Client: The target is heat shock protein C from Gammaproteobacteria: MDSIQHWEPFVHDGVSYDLGHLDTHEVVFQKEGDPISFVVTYGLHCFTKDDTQHNIPLKYADGRESQFICMERYEASKQLRSMLEKLDGATVYLTQGESFFTLDVLNNESGAVEPFKICMAIFRENRVLRIHVTSAFFARLGEGSPGVPINKKGFSIFKVAVDTQKKPKGQCPKEVRNRPKT

The starting design is a 69-residue minibinder: MIVEEVLKFLEENFGFETPEQKLKRLQLFAEIYQKRYERYAKKGDKKKAEEEYSYYLGFQYVYEYYKNQ

How does it sit on the target?

Consultant: All structures and binding effects here are computed predictions, not measurements. The binder has three helices. Its Phe9, Tyr33, Tyr55 and Phe59 gather around Leu141 in a target loop, while its Phe14 and Phe29 rest on Pro115 in a target strand. Salt bridges join binder Arg25 to target Asp104, and binder Glu11 to target Lys152. Each trial mutates the template, meaning the best design so far.

Client: What does glutamate 11 to aspartate do in helix 1?

Consultant: Predicted affinity is about the same, so the template stays. The shorter side chain gives up the salt bridge to target Lys152 and only grazes Val148 and Pro149, suggesting that the bridge contributes little.

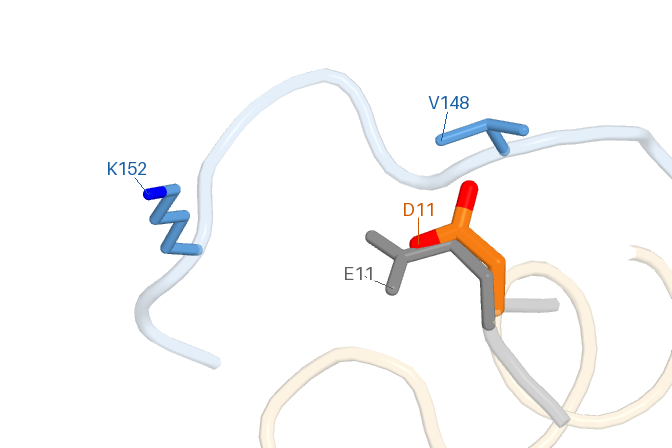
Glutamate 11 to aspartate, with the old side chain gray, the new one orange, and target Val148 and Lys152 blue. The close-ups each come from a single predicted structure, whose polar contacts are dashed; the description keeps to bonds found in a majority of the models.

Client: And isoleucine 32 to arginine with tyrosine 55 to tryptophan?

Consultant: A large predicted loss. The original residues lie against target Glu114 and Leu141, respectively, but the variant cannot be placed reliably. Both replacements are bigger, so crowding is possible, though neither can be singled out.

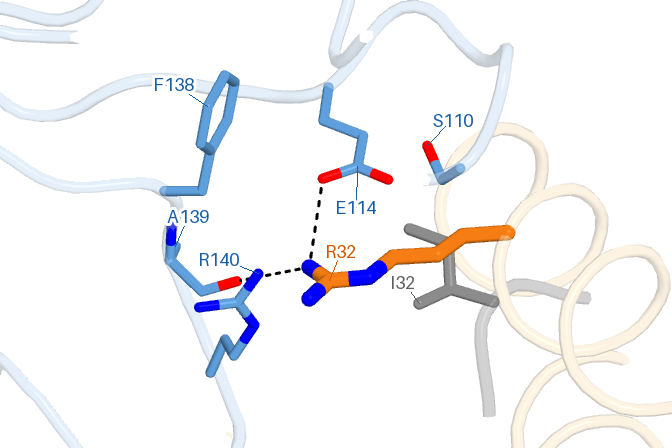
Isoleucine 32 to arginine, with target Ser110, Glu114 and Arg140.

Client: What about isoleucine 2 to glutamine plus phenylalanine 9 to tyrosine, both in helix 1?

Consultant: That is a poorer predicted binder. In the template, Ile2 has no consistent target contact, while Phe9 nestles against target Ala139, Arg140 and Leu141. Both mutations add polarity, but there is no dependable pose to show its effect.

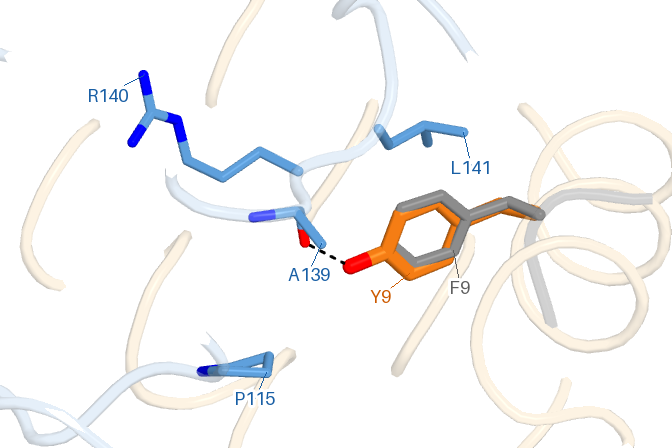
Phenylalanine 9 to tyrosine, with target Pro115, Ala139, Arg140 and Leu141.

Client: How does tyrosine 33 to phenylalanine fare in helix 2?

Consultant: Predicted affinity is lower. Tyr33 both touches target Leu141 and hydrogen-bonds to its backbone. The variant's placement is uncertain, but phenylalanine lacks only the hydroxyl, so that bond probably matters.

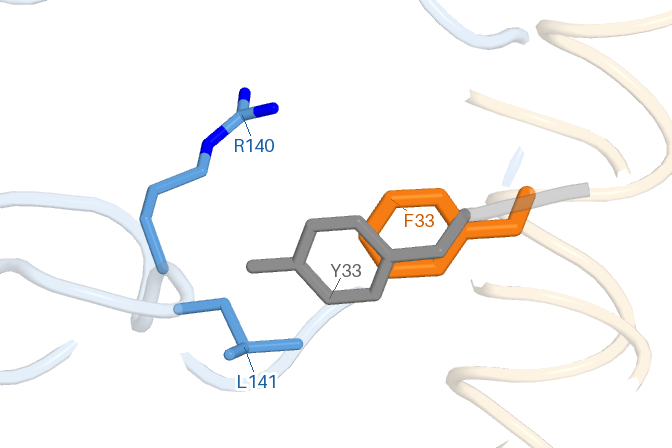
Tyrosine 33 to phenylalanine, beside target Arg140 and Leu141.

Client: What comes of phenylalanine 29 to isoleucine with tyrosine 55 to leucine?

Consultant: Little predicted change, and the template stays. Position 29 lets go of target Pro115 and Ala139, while Leu55 keeps helix 3 against target Leu141. Both starting salt bridges disappear, perhaps offset by new contacts with target Ser110, Arg140 and Leu141.

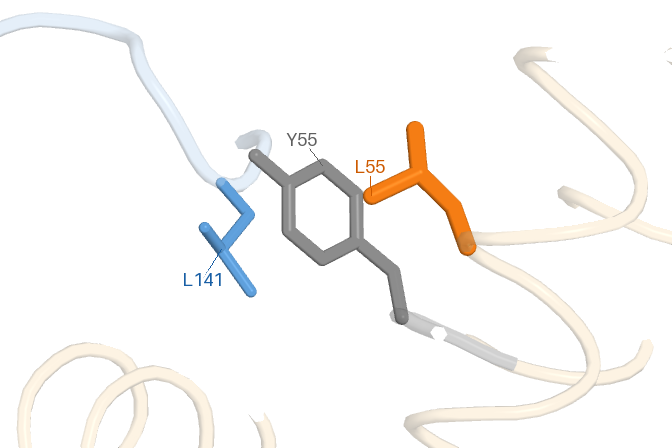
Tyrosine 55 to leucine, beside target Leu141.

Client: And isoleucine 2 to methionine?

Consultant: A predicted gain, and this becomes the template. Where isoleucine makes no lasting contact, methionine just brushes target Leu141. A longer, flexible hydrophobic chain may suit that spot, though so light a touch hardly explains the result.

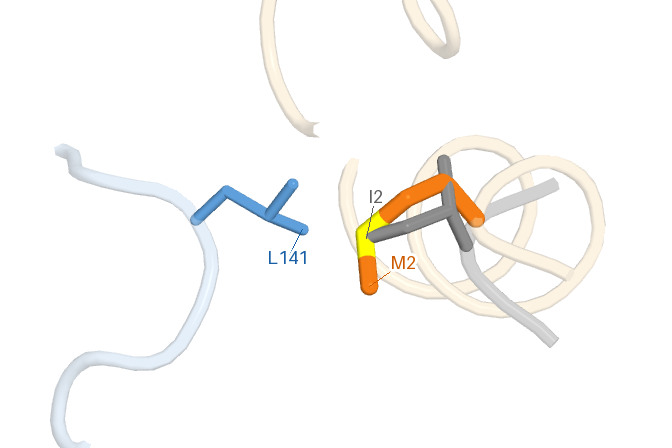
Isoleucine 2 to methionine, near target Leu141.

Client: What does phenylalanine 9 to tyrosine do alone?

Consultant: It gives a much poorer predicted binder. The ring still meets target Ala139, Arg140 and Leu141, and tyrosine adds hydrogen bonds to the backbone of the first two. However, binder Tyr33 stops packing against Leu141. Making room for the hydroxyl may cost more than its bonds repay.

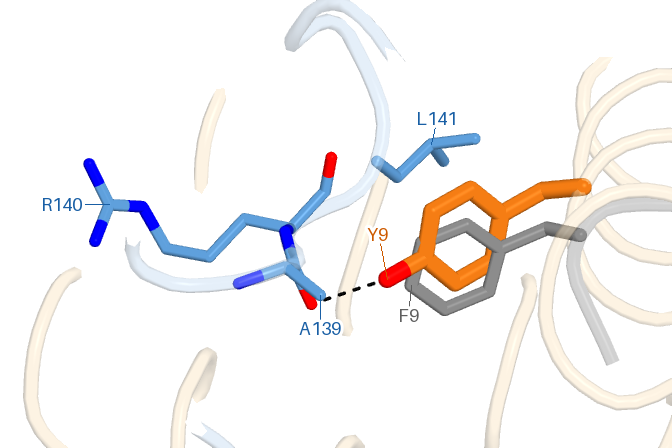
Phenylalanine 9 to tyrosine, with target Ala139, Arg140 and Leu141.

Client: How about isoleucine 32 to serine, in helix 2?

Consultant: Predicted affinity is higher, and the mutation is kept. Isoleucine merely leans on target Glu114, whereas serine also hydrogen-bonds to it. The binder shifts, bringing its Lys35 to target Gly111 and Ala112, and its Arg36 to target Ser110. A small polar residue plausibly lets the helix settle against this strand.

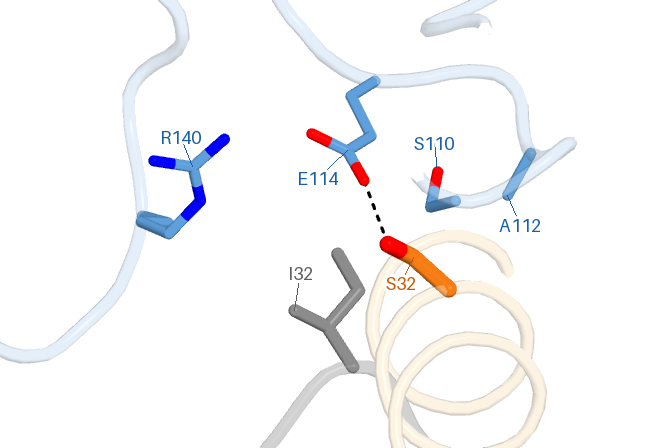
Isoleucine 32 to serine, with target Ser110, Ala112, Glu114 and Arg140.

Client: What follows from glutamate 5 to lysine with tyrosine 33 to tryptophan?

Consultant: The predicted loss is large. Glu5 only skims target Leu141, while Tyr33 bonds to its backbone. Tryptophan is bulkier and lacks the hydroxyl, but the variant has no trustworthy pose, and the charge reversal could also contribute.

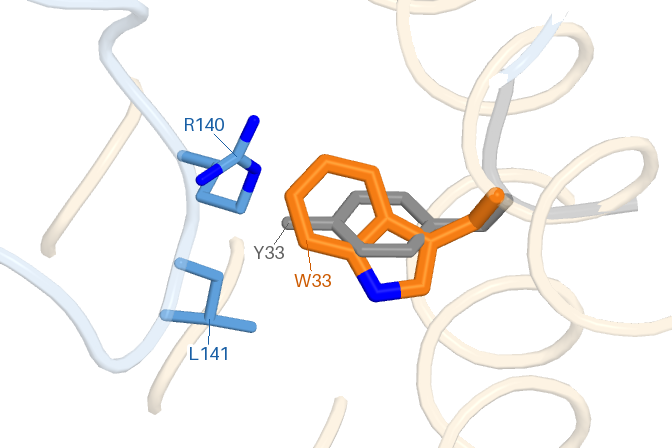
Tyrosine 33 to tryptophan, laid onto the earlier design's pose, with target Arg140 and Leu141.

Client: And arginine 25 to glutamate, in helix 2?

Consultant: Predicted affinity is far lower. The salt bridge with target Asp104 gives way to two neighbouring negative charges, which probably repel. The binder moves, and its Phe16 comes away from target Tyr93 and Phe100.

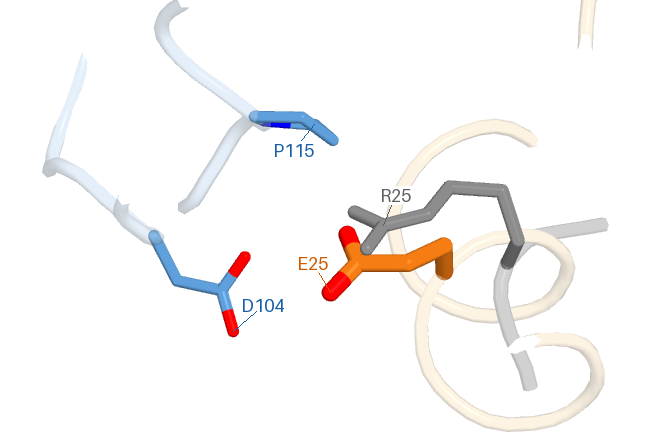
Arginine 25 to glutamate, with target Asp104 and Pro115.

Client: What about phenylalanine 16 to isoleucine with leucine 28 to tyrosine?

Consultant: The pair makes a far poorer predicted binder. In the binder's loop, Phe16 touches target Tyr93, Phe100 and Lys152; isoleucine retains only Lys152. Leu28 scarcely reaches target Val113, whereas tyrosine bonds to its backbone and lies along Val113, Glu114 and Pro115. The pose changes, parting binder Ser32 from Glu114. Either mutation could be responsible.

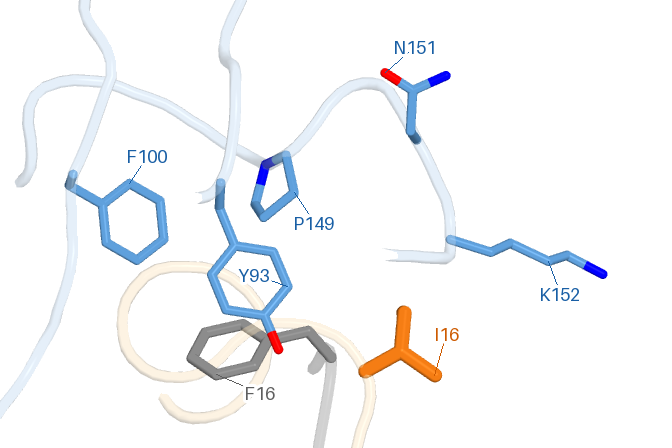
Phenylalanine 16 to isoleucine, with target Tyr93, Phe100 and Lys152.

Client: How does the trial of glycine 15 to tryptophan with lysine 48 to serine go?

Consultant: Predicted affinity holds about level, and neither is kept. Gly15 grazes target Lys152, while tryptophan bonds to its backbone and spreads over Tyr93, Phe100 and Pro149. Binder position 48 goes from no regular contact to brushing target His54. The extra contacts do not explain the flat result.

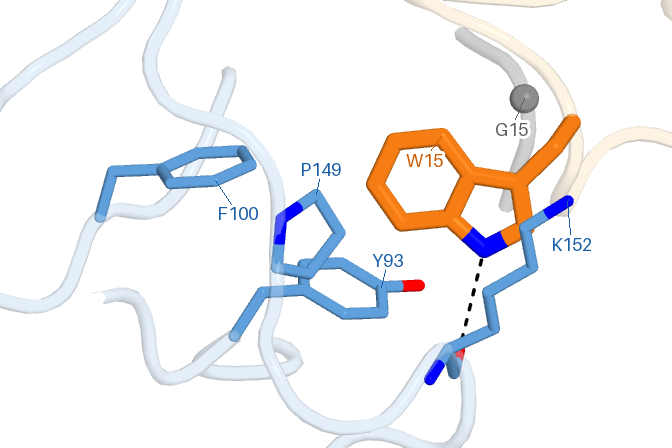
Glycine 15 to tryptophan, with target Tyr93, Phe100, Pro149 and Lys152.

Client: And phenylalanine 9 to alanine?

Consultant: That brings a large predicted loss. Alanine still touches target Leu141 but no longer Ala139 or Arg140, and binder Tyr33 loses its hydrogen bond to the Leu141 backbone. The ring seems both to fill this space and to support its neighbour's position.

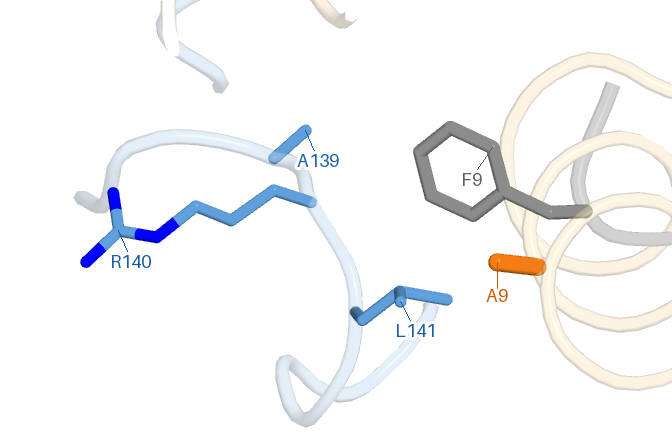
Phenylalanine 9 to alanine, with target Ala139, Arg140 and Leu141.

Client: What of phenylalanine 16 to tyrosine with tyrosine 55 to isoleucine?

Consultant: This is a better predicted binder, and both enter the template. Tyr16 preserves the ring's contacts with target Tyr93, Phe100 and Lys152, adds Pro149, and hydrogen-bonds to Lys117. Ile55 sits against target Leu141, which Tyr55 by now hardly reaches. Either change could be helping.

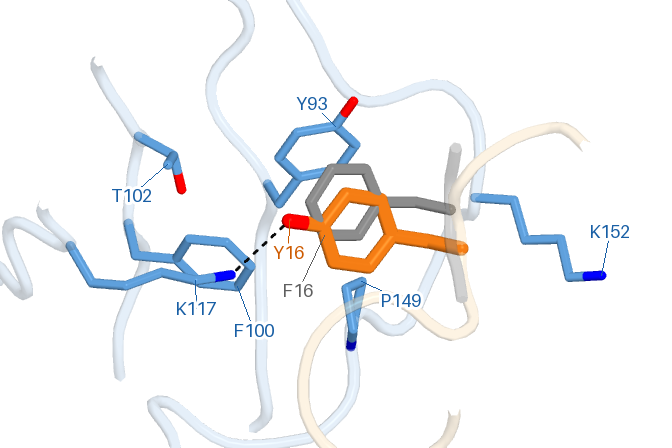
Phenylalanine 16 to tyrosine, with target Tyr93, Phe100, Lys117, Pro149 and Lys152.

Client: How about glutamate 12 to tyrosine with phenylalanine 14 to glutamine?

Consultant: Predicted affinity is much lower. Glu12 has only a glancing contact with target Ser145, but Phe14 rests on target Pro115 and Lys117. Losing that hydrophobic ring is a plausible cause, though the mutations come together and the variant's position is unresolved.

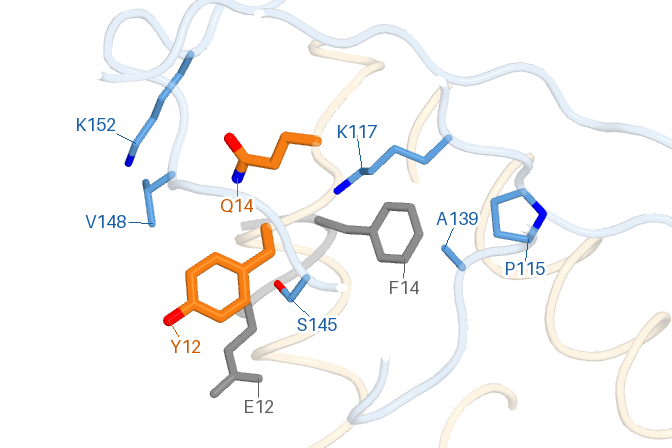
Glutamate 12 to tyrosine and phenylalanine 14 to glutamine, with target Pro115, Lys117 and Ser145.

Client: And tyrosine 37 to serine with arginine 39 to phenylalanine, in helix 2?

Consultant: They yield a predicted gain and are carried forward. Arg39 bonds to the backbone of target Glu109 and touches Ser110; phenylalanine lies against both. Binder Arg36 gains contact with target Arg140, while binder Ser32 loses its bond to target Glu114. The flat ring may suit this loop. Position 37 stays off the interface, but could matter indirectly.

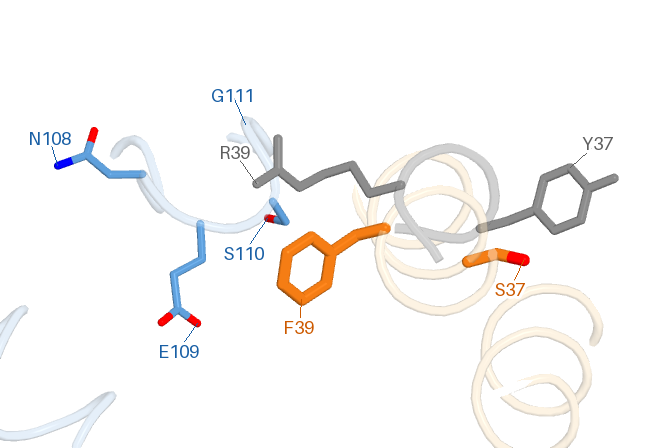
Arginine 39 to phenylalanine and tyrosine 37 to serine, with target Glu109 and Ser110.

Client: What happens with phenylalanine 29 to glutamine and tyrosine 61 to lysine?

Consultant: Predicted affinity is higher, making this the template. Gln29 meets target Pro115 as phenylalanine does, and position 61 in helix 3 has no stable contact either way. Binder Glu12 and Asn13 gain hydrogen bonds to target Lys117, while binder Tyr16 leaves target Tyr93 and Phe100. These exchanges reveal no clear cause.

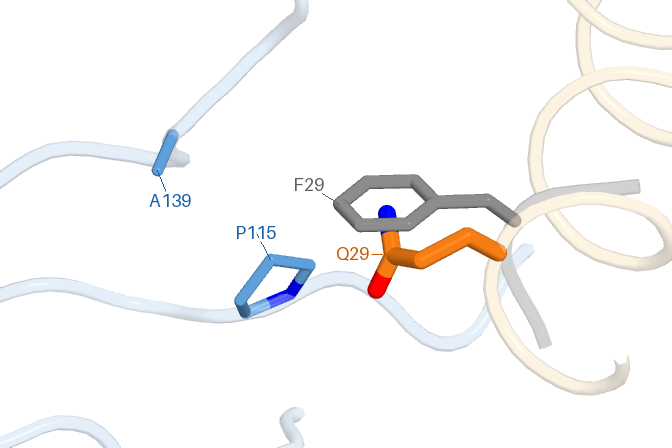
Phenylalanine 29 to glutamine, with target Pro115 and Ala139.

Client: And phenylalanine 9 to glutamine?

Consultant: A large predicted loss. A flexible polar chain replaces the ring against target Ala139, Arg140 and Leu141, and no reliable pose emerges. Together with tyrosine and alanine, this suggests that the site needs a large, wholly nonpolar side chain.

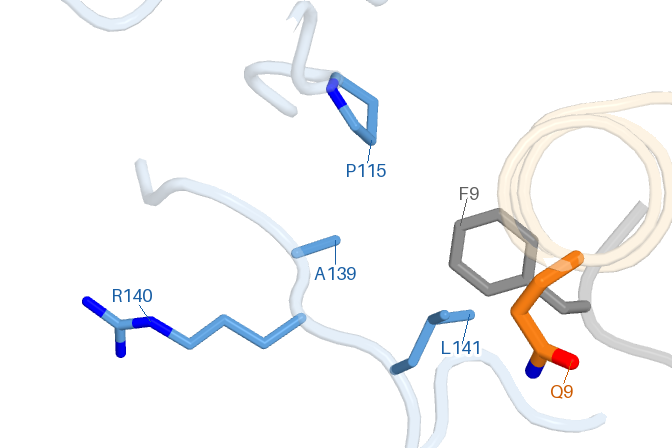
Phenylalanine 9 to glutamine, with target Pro115, Ala139, Arg140 and Leu141.

Client: Which design is best overall?

Consultant: The one carrying Met2, Tyr16, Gln29, Ser32, Ser37, Phe39, Ile55 and Lys61. It is a far better predicted binder than the start, with a confidently modelled interface.

Its sequence is: MMVEEVLKFLEENFGYETPEQKLKRLQLQAESYQKRSEFYAKKGDKKKAEEEYSIYLGFQKVYEYYKNQ

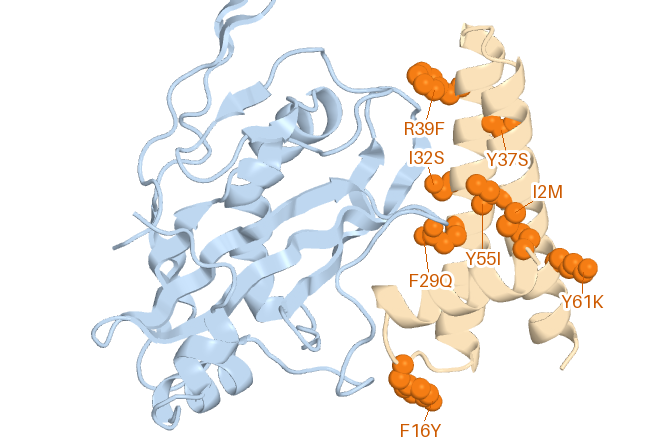
The final complex, with the target pale blue, the binder pale orange, and side chains that differ from the start as orange spheres.

Client: So what does this target want from a binder?

Consultant: The predictions favor a hydrophobic cluster around target Leu141. The binder supplies phenylalanine at 9 and tyrosine at 33, whose hydroxyl reaches the target backbone, surrounded by Met2, Ile55 and Phe59. Along the target's strands, they favor a positive Arg25 facing target Asp104, a small polar residue at 32, and probably Phe14 on target Pro115. Support for binder Tyr16, Gln29, Phe39 and Ile55 comes only from paired mutations.

They argue against replacing Phe9 with something smaller or more polar, removing the Tyr33 hydroxyl, putting negative charge at 25 and, less certainly, adding bulk at 32. Extra contacts alone do not ensure a predicted gain, especially when they disturb existing ones.